Mutating a nanobody against a RelE/ParE family toxin

The target was a type II toxin-antitoxin system RelE/ParE family toxin from Trichonephila.

Target sequence: MNQERLFYRVTQEKSVVKSLKKVPKMYSPAIQELMCHLEVDPLNASQKSLSGVHNGYIKRIGDWRIIYIVDPKNRTVNLVKMEQRKNVYK

Starting nanobody, numbered sequentially along the chain: QVQLQESGGGLEQAGDSLRLSCAASGLTVSTNNMGWFRQAPGKEREFVAYINRSTGSTYYTNSVKGRFTISRDNAKNTVYLQMNSLKPEDTAVYYCARLPSYGAYGNYRGARYWGQGTQVTVSS

Structure prediction before any mutation:
């Protein structure tokens, strides 16, 4: 068994890729830190669960919210949404 | 050429403390994501601890949280794993690793590098 099964594969929906281009550079280190954490231990990267979604999580970085879903069986994490706080609560 | 060399493993009794060292060459530990992993007999290698290069934040798997501490000494280019309150379940080969990073747009950067491992055995 090779070492790749030790790590989670982190993927991003198209909307997240677009949102990353809008995020102020001051938040880049925290977002990069989150992605690294998701690769090795995604079930502990956030304390906040997404209501009604098994293994769905919300991570807050400044005014931004990153929503992701963890699949422990397939060892994947998918970033499904990334929005500024006002957009998430509307 | 990147090399990671672990040391400090040994035979301990439950409740003891032990410090592992990972001396690095060909990379600088303070500017890289660094971590510790372990592999017990008959099990897959698992995450133990890591320190993030950008924020300096540390993260631990649940079974070691509160007992183990990852740290680094930039002058010696060395990463440590302080293991307190050892349990028989901590018996494993411990590996130091350099972990890749992500760029500003989520693009994956770098290669993983592994040490050769150091054996830790904890008897009850």

All structures and binding changes here were computed from predicted interfaces, not measured.

Step 1. Changing S to P at position 54, in the binder's CDR2, left predicted binding about the same. Either residue only grazed target P29 and Q32, and binder T55 stopped packing against target E33. The starting design remained the current lead.

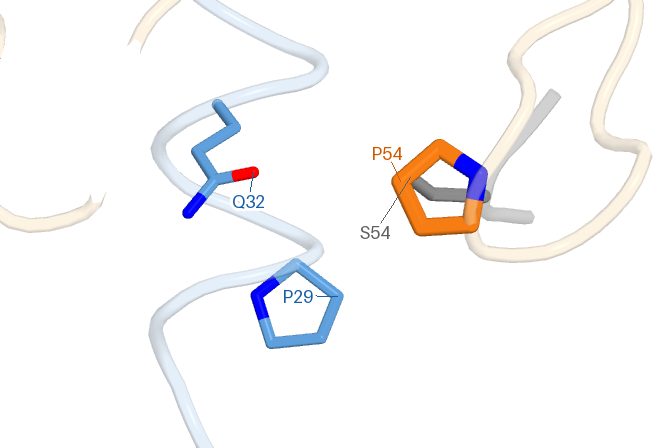
S to P at position 54, with the old side chain gray, the new one orange and target P29 and Q32 blue. These views use one predicted model apiece and draw its polar contacts as dashes; the discussion ignores those that don't recur across predictions.

Step 2. P to G at position 100, in CDR3, was computed to be favorable and was kept. Like proline, glycine hardly touched target C36. However, binder F37 gained packing on target V40 and binder Y102 on target V10, while binder Y50 lost target H37 and V40. A more flexible backbone may have let the interface settle differently.

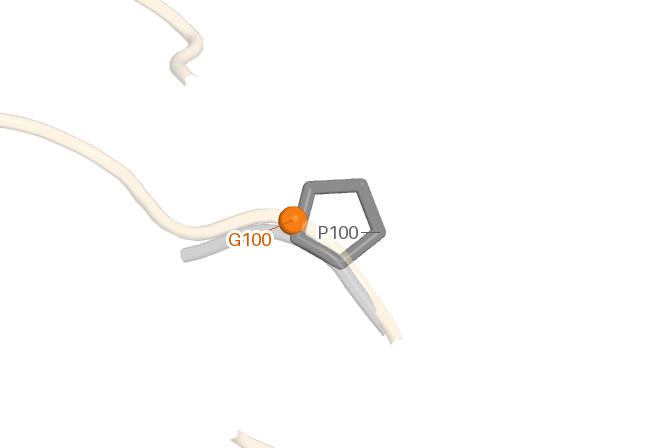
P to G at binder position 100.

Step 3. Together, N to Y at position 52, Y to L at position 102 and R to I at position 112 ranked lower and were dropped. In CDR2, Y52 extended its packing from target E33 to Q32 and C36. In CDR3, L102 kept target M35 but lost V10 and C36, and I112 kept target F7 but lost the salt bridge to E39. These losses may have outweighed the gain, though no mutation was isolated.

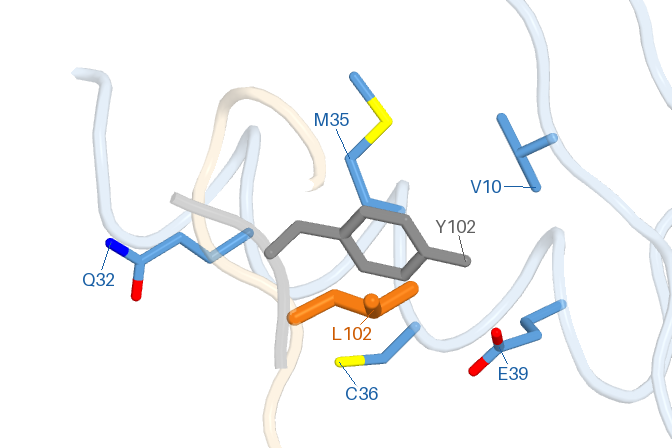
Y to L at position 102, with target V10, Q32, M35, C36 and E39.

Step 4. Predicted affinity rose with Y to L at position 50, in CDR2, and this became the current lead. Both side chains lay against target C36, so the contacts did not explain the gain.

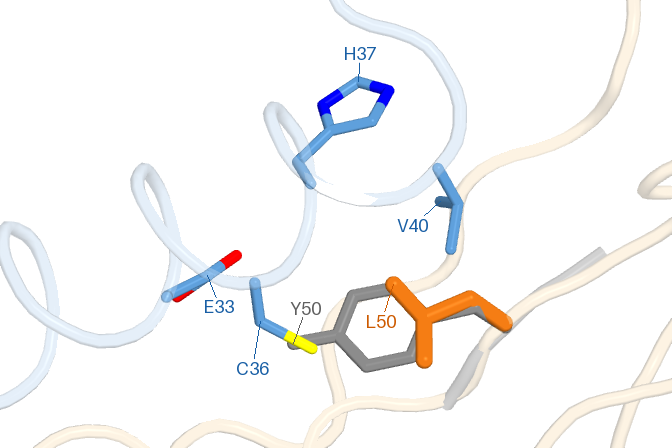
Y to L at position 50, with target E33, C36, H37 and V40.

Step 5. With Y to D at position 102, predicted binding was weaker, and the current lead stood. Tyrosine had covered target V10, M35 and C36, whereas aspartate made no lasting contact. A short, charged side chain was probably a poor match for this nonpolar patch.

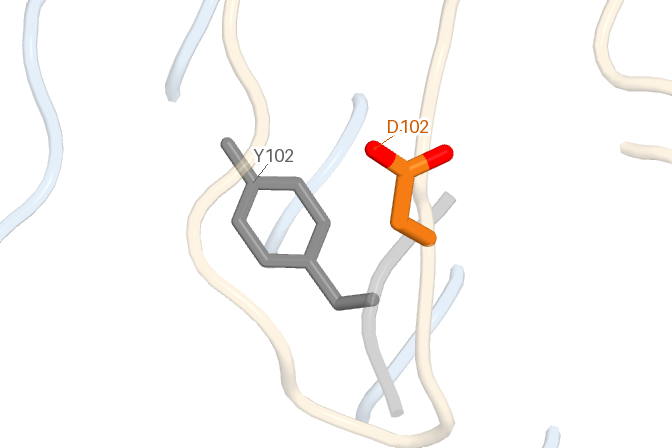
Y to D at position 102, with the old binder overlaid on the new pose.

Step 6. Y to I at position 59, G to K at position 106 and R to M at position 112 were strongly disfavored by the calculation and discarded. Binder I59 lost the hydrogen bond to target E33, K106 the backbone hydrogen bond to target Q12, and M112 the salt bridge to target E39. The pose shifted, and binder Y102 left target M35 and C36. Any of these changes could have contributed.

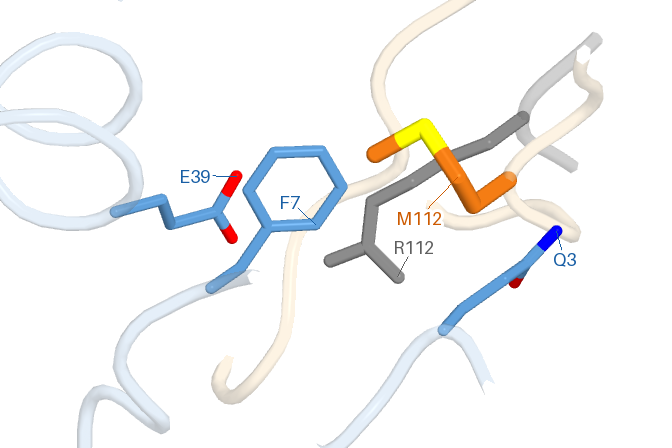
R to M at position 112, with target Q3, F7 and E39.

Step 7. Y to K at position 59, in CDR2, ranked about level with the current lead and was not kept. Lysine replaced the hydrogen bond to target E33 with a salt bridge and still rested on target H37, apparently an even trade.

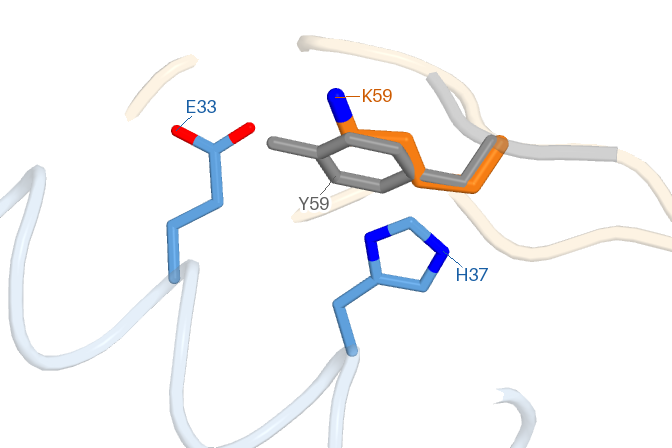
Y to K at position 59, with target E33 and H37.

Step 8. G to Y at position 103, in CDR3, was computed to be unfavorable, so glycine stayed. The ring only skimmed target Q32, as glycine had, while neighboring binder Y102 lost target C36. Added bulk or reduced flexibility may have disturbed the loop.

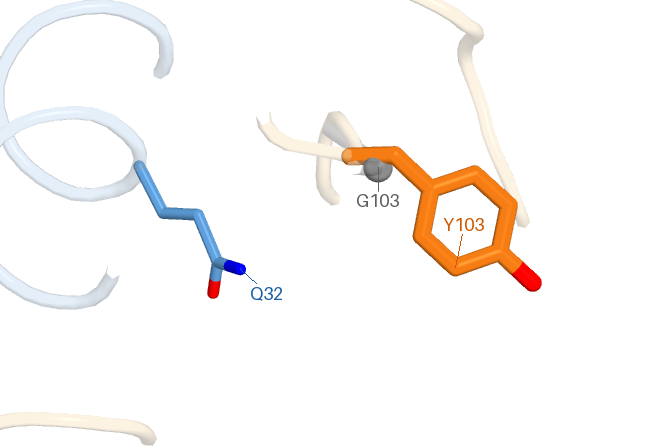
G to Y at position 103, with target Q32.

Step 9. After Y to L at position 108, in CDR3, predicted affinity fell, and the mutation was dropped. Tyrosine had leaned on target E39, but leucine found no stable partner, and binder Y102 lost target V10. New packing by binder L99 on target C36 and V40 apparently did not compensate.

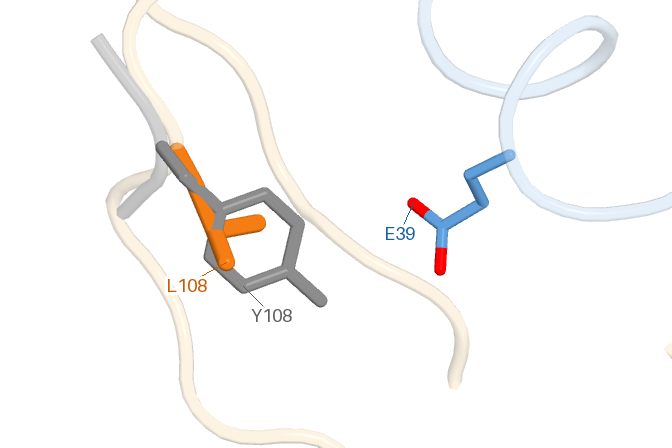
Y to L at position 108, with target E39.

Step 10. N to G at position 33, in CDR1, ranked far lower and was set aside. Removing the side chain ended its packing on target C36. Binder F37 also lost target L6, and binder Y102 lost target V10. Although polar contacts formed elsewhere, the large drop suggested that asparagine helped support the surrounding interface.

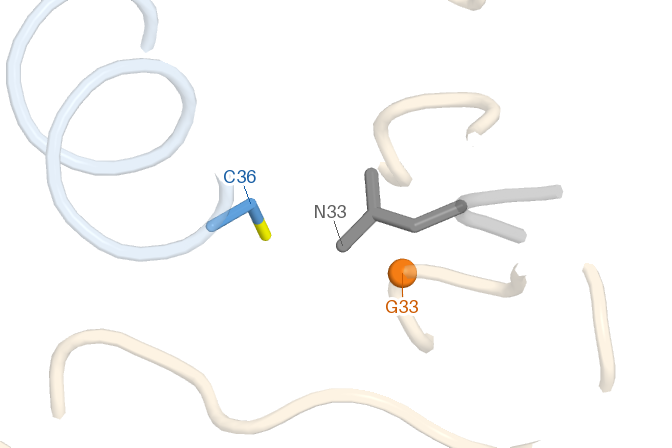
N to G at binder position 33, with target C36.

Step 11. With N to F at position 52, S to R at position 57 and Y to L at position 105, predicted binding was stronger, giving a new current lead. In CDR2, F52 kept target E33 and added C36, while R57 turned a hydrogen bond with target E33 into a salt bridge. In CDR3, L105 sat on target L20 and K21 as tyrosine had. The added packing and charge pairing were plausible causes, but their effects were not separated.

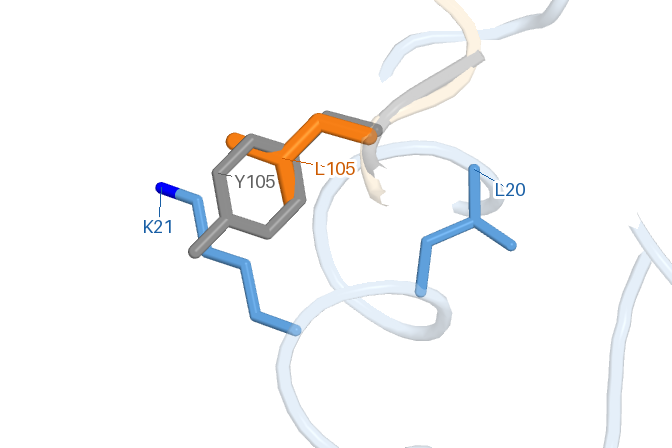
Y to L at position 105, with target L20 and K21.

Step 12. Y to V at position 102 was disfavored by the calculation and not retained. Valine held target M35 but lost V10 and C36, and the backbone of binder G106 lost its hydrogen bond to target Q12. Being nonpolar seemed insufficient without the reach of a ring.

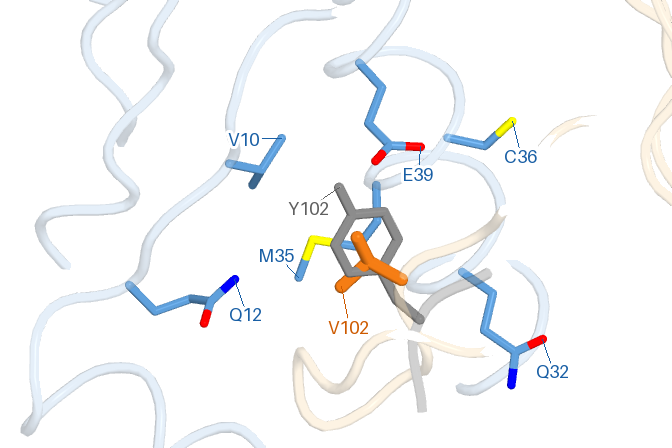
Y to V at position 102, with target V10, Q12, Q32, M35, C36 and E39.

Step 13. Combining L to I at position 99, Y to V at position 102 and R to H at position 112 made predicted affinity fall, so the current lead stood. In a shifted pose, binder I99 kept target F7 and added V40, but V102 left the nonpolar patch and H112 lost the salt bridge to target E39. Valine alone had already been unfavorable, leaving the other mutations' roles unclear.

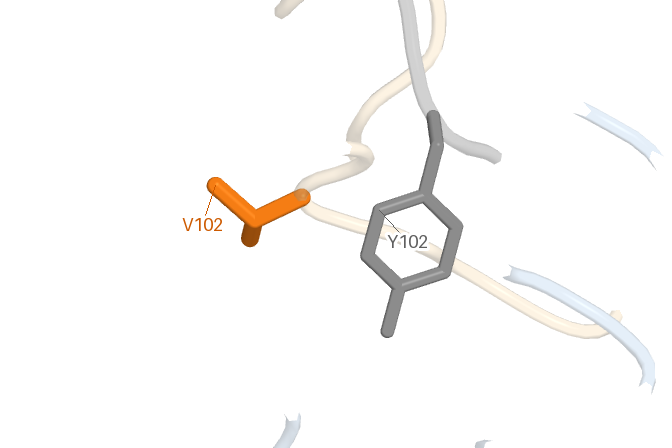
Y to V at position 102, with the old binder overlaid on the new pose.

Step 14. R to T at position 57, Y to F at position 102 and A to V at position 104 were computed to be roughly neutral together and were not kept. Binder T57 gave up the salt bridge to target E33, and V104, like alanine, only brushed the target. Binder F102 preserved packing on target V10, M35 and C36, added E39 and made a backbone hydrogen bond to Q32. The ring seemed to matter more than the hydroxyl, though opposing effects could have canceled.

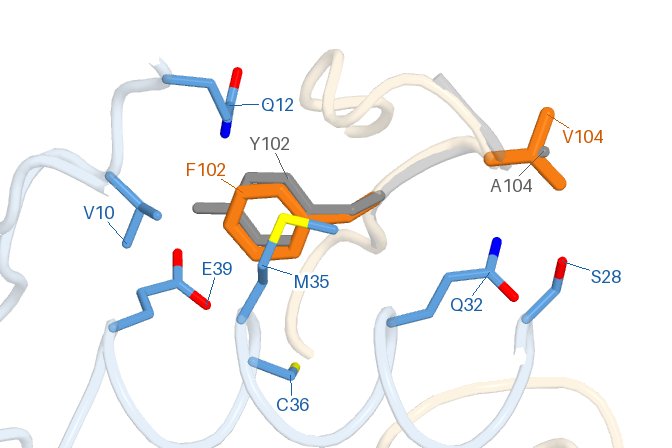
Y to F at position 102 and A to V at position 104, with target V10, Q12, S28, Q32, M35, C36 and E39.

Step 15. R to K at position 53, in CDR2, left predicted affinity essentially unchanged, and arginine stayed. The swap preserved the charge, and neither side chain consistently met the target.

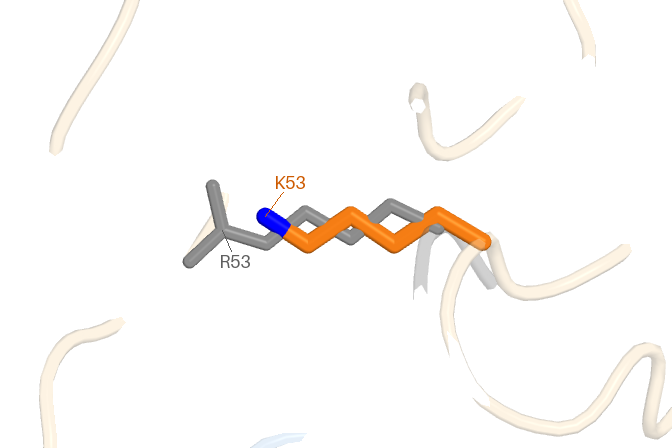
R to K at binder position 53.

Step 16. When R to K at position 53 joined Y to V at position 102 and R to H at position 112, predicted binding was far weaker, and none was kept. Binder K53 still had no firm contact. V102 touched target Q32 and M35 but lost V10 and C36, while H112 kept target F7 without the salt bridge to E39. The losses in packing and charge pairing may have compounded.

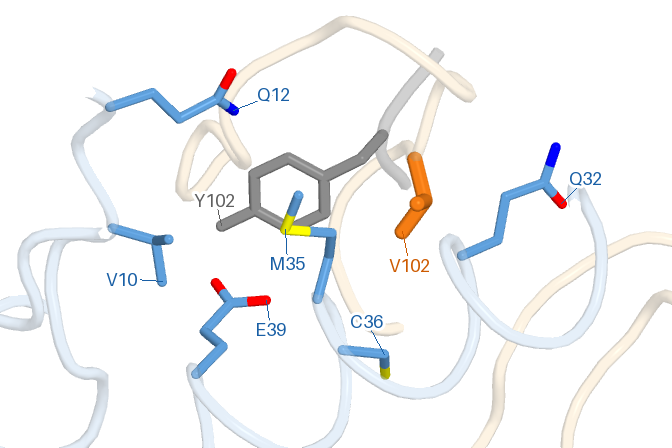
Y to V at position 102, with target V10, Q12, Q32, M35, C36 and E39.

Step 17. Y to H at position 108 ranked about the same and was not adopted. In this lead, tyrosine only grazed target E39, and histidine did likewise. A new hydrogen bond from binder S54 to target E33 brought no evident benefit.

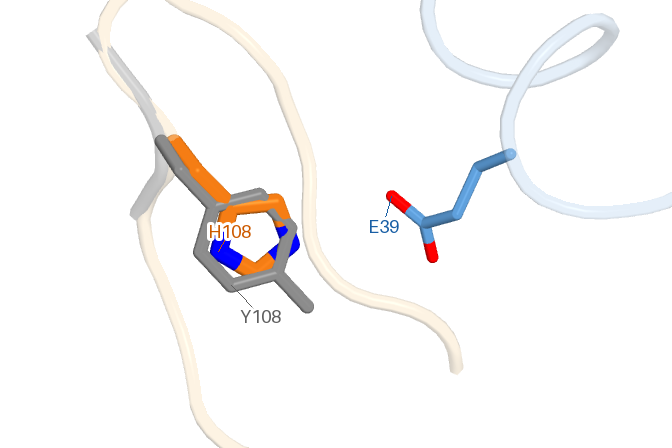
Y to H at position 108, with target E39.

Step 18. L to F at position 105 made little difference to predicted binding, so leucine remained. Both nestled against target L20 and K21, suggesting that this surface did not need an aromatic ring.

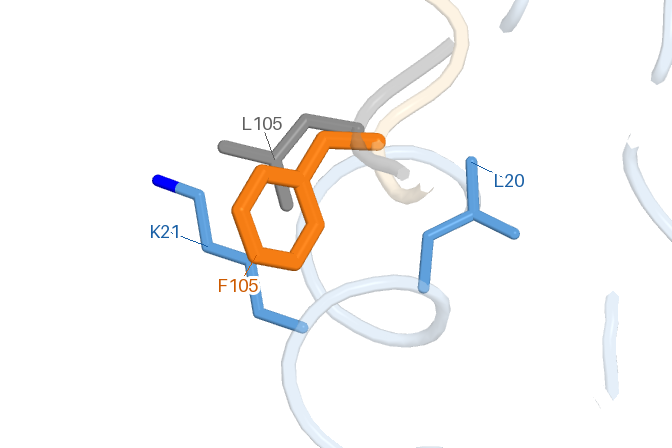
L to F at position 105, with target L20 and K21.

The best design came from step 11. It carried Y to L at position 50, N to F at position 52, S to R at position 57, P to G at position 100 and Y to L at position 105. It ranked far higher than the start, with moderate confidence in its predicted interface.

Final sequence: QVQLQESGGGLEQAGDSLRLSCAASGLTVSTNNMGWFRQAPGKEREFVALIFRSTGRTYYTNSVKGRFTISRDNAKNTVYLQMNSLKPEDTAVYYCARLGSYGALGNYRGARYWGQGTQVTVSS

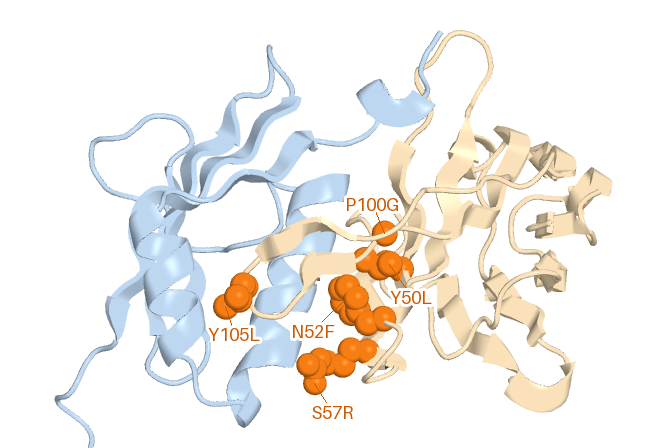
The final complex, with the target pale blue, the binder pale orange and side chains that differ from the start as orange spheres.

Against this target, the predictions favored an aromatic ring at binder position 102, spanning target V10, M35 and C36. They also favored leucine over tyrosine at binder position 50, glycine at 100 and 103, and keeping N33. Binder F52 and R57, facing target C36 and E33, were favored as a group with L105, where either leucine or a ring covered target L20 and K21. Framework residues F37, R45, F47 and W114, never mutated, supplied packing around target L6, F7 and V40.

The acidic target residues appeared to suit positive or hydrogen-bonding partners, with tyrosine or lysine serving at binder position 59 and binder R112 pairing with target E39. Every design lacking R112 ranked lower, although each carried other mutations too. The predictions argued against smaller, nonaromatic residues at binder position 102, tyrosine at 103, leucine in place of a ring at 108, and removing the side chain at 33.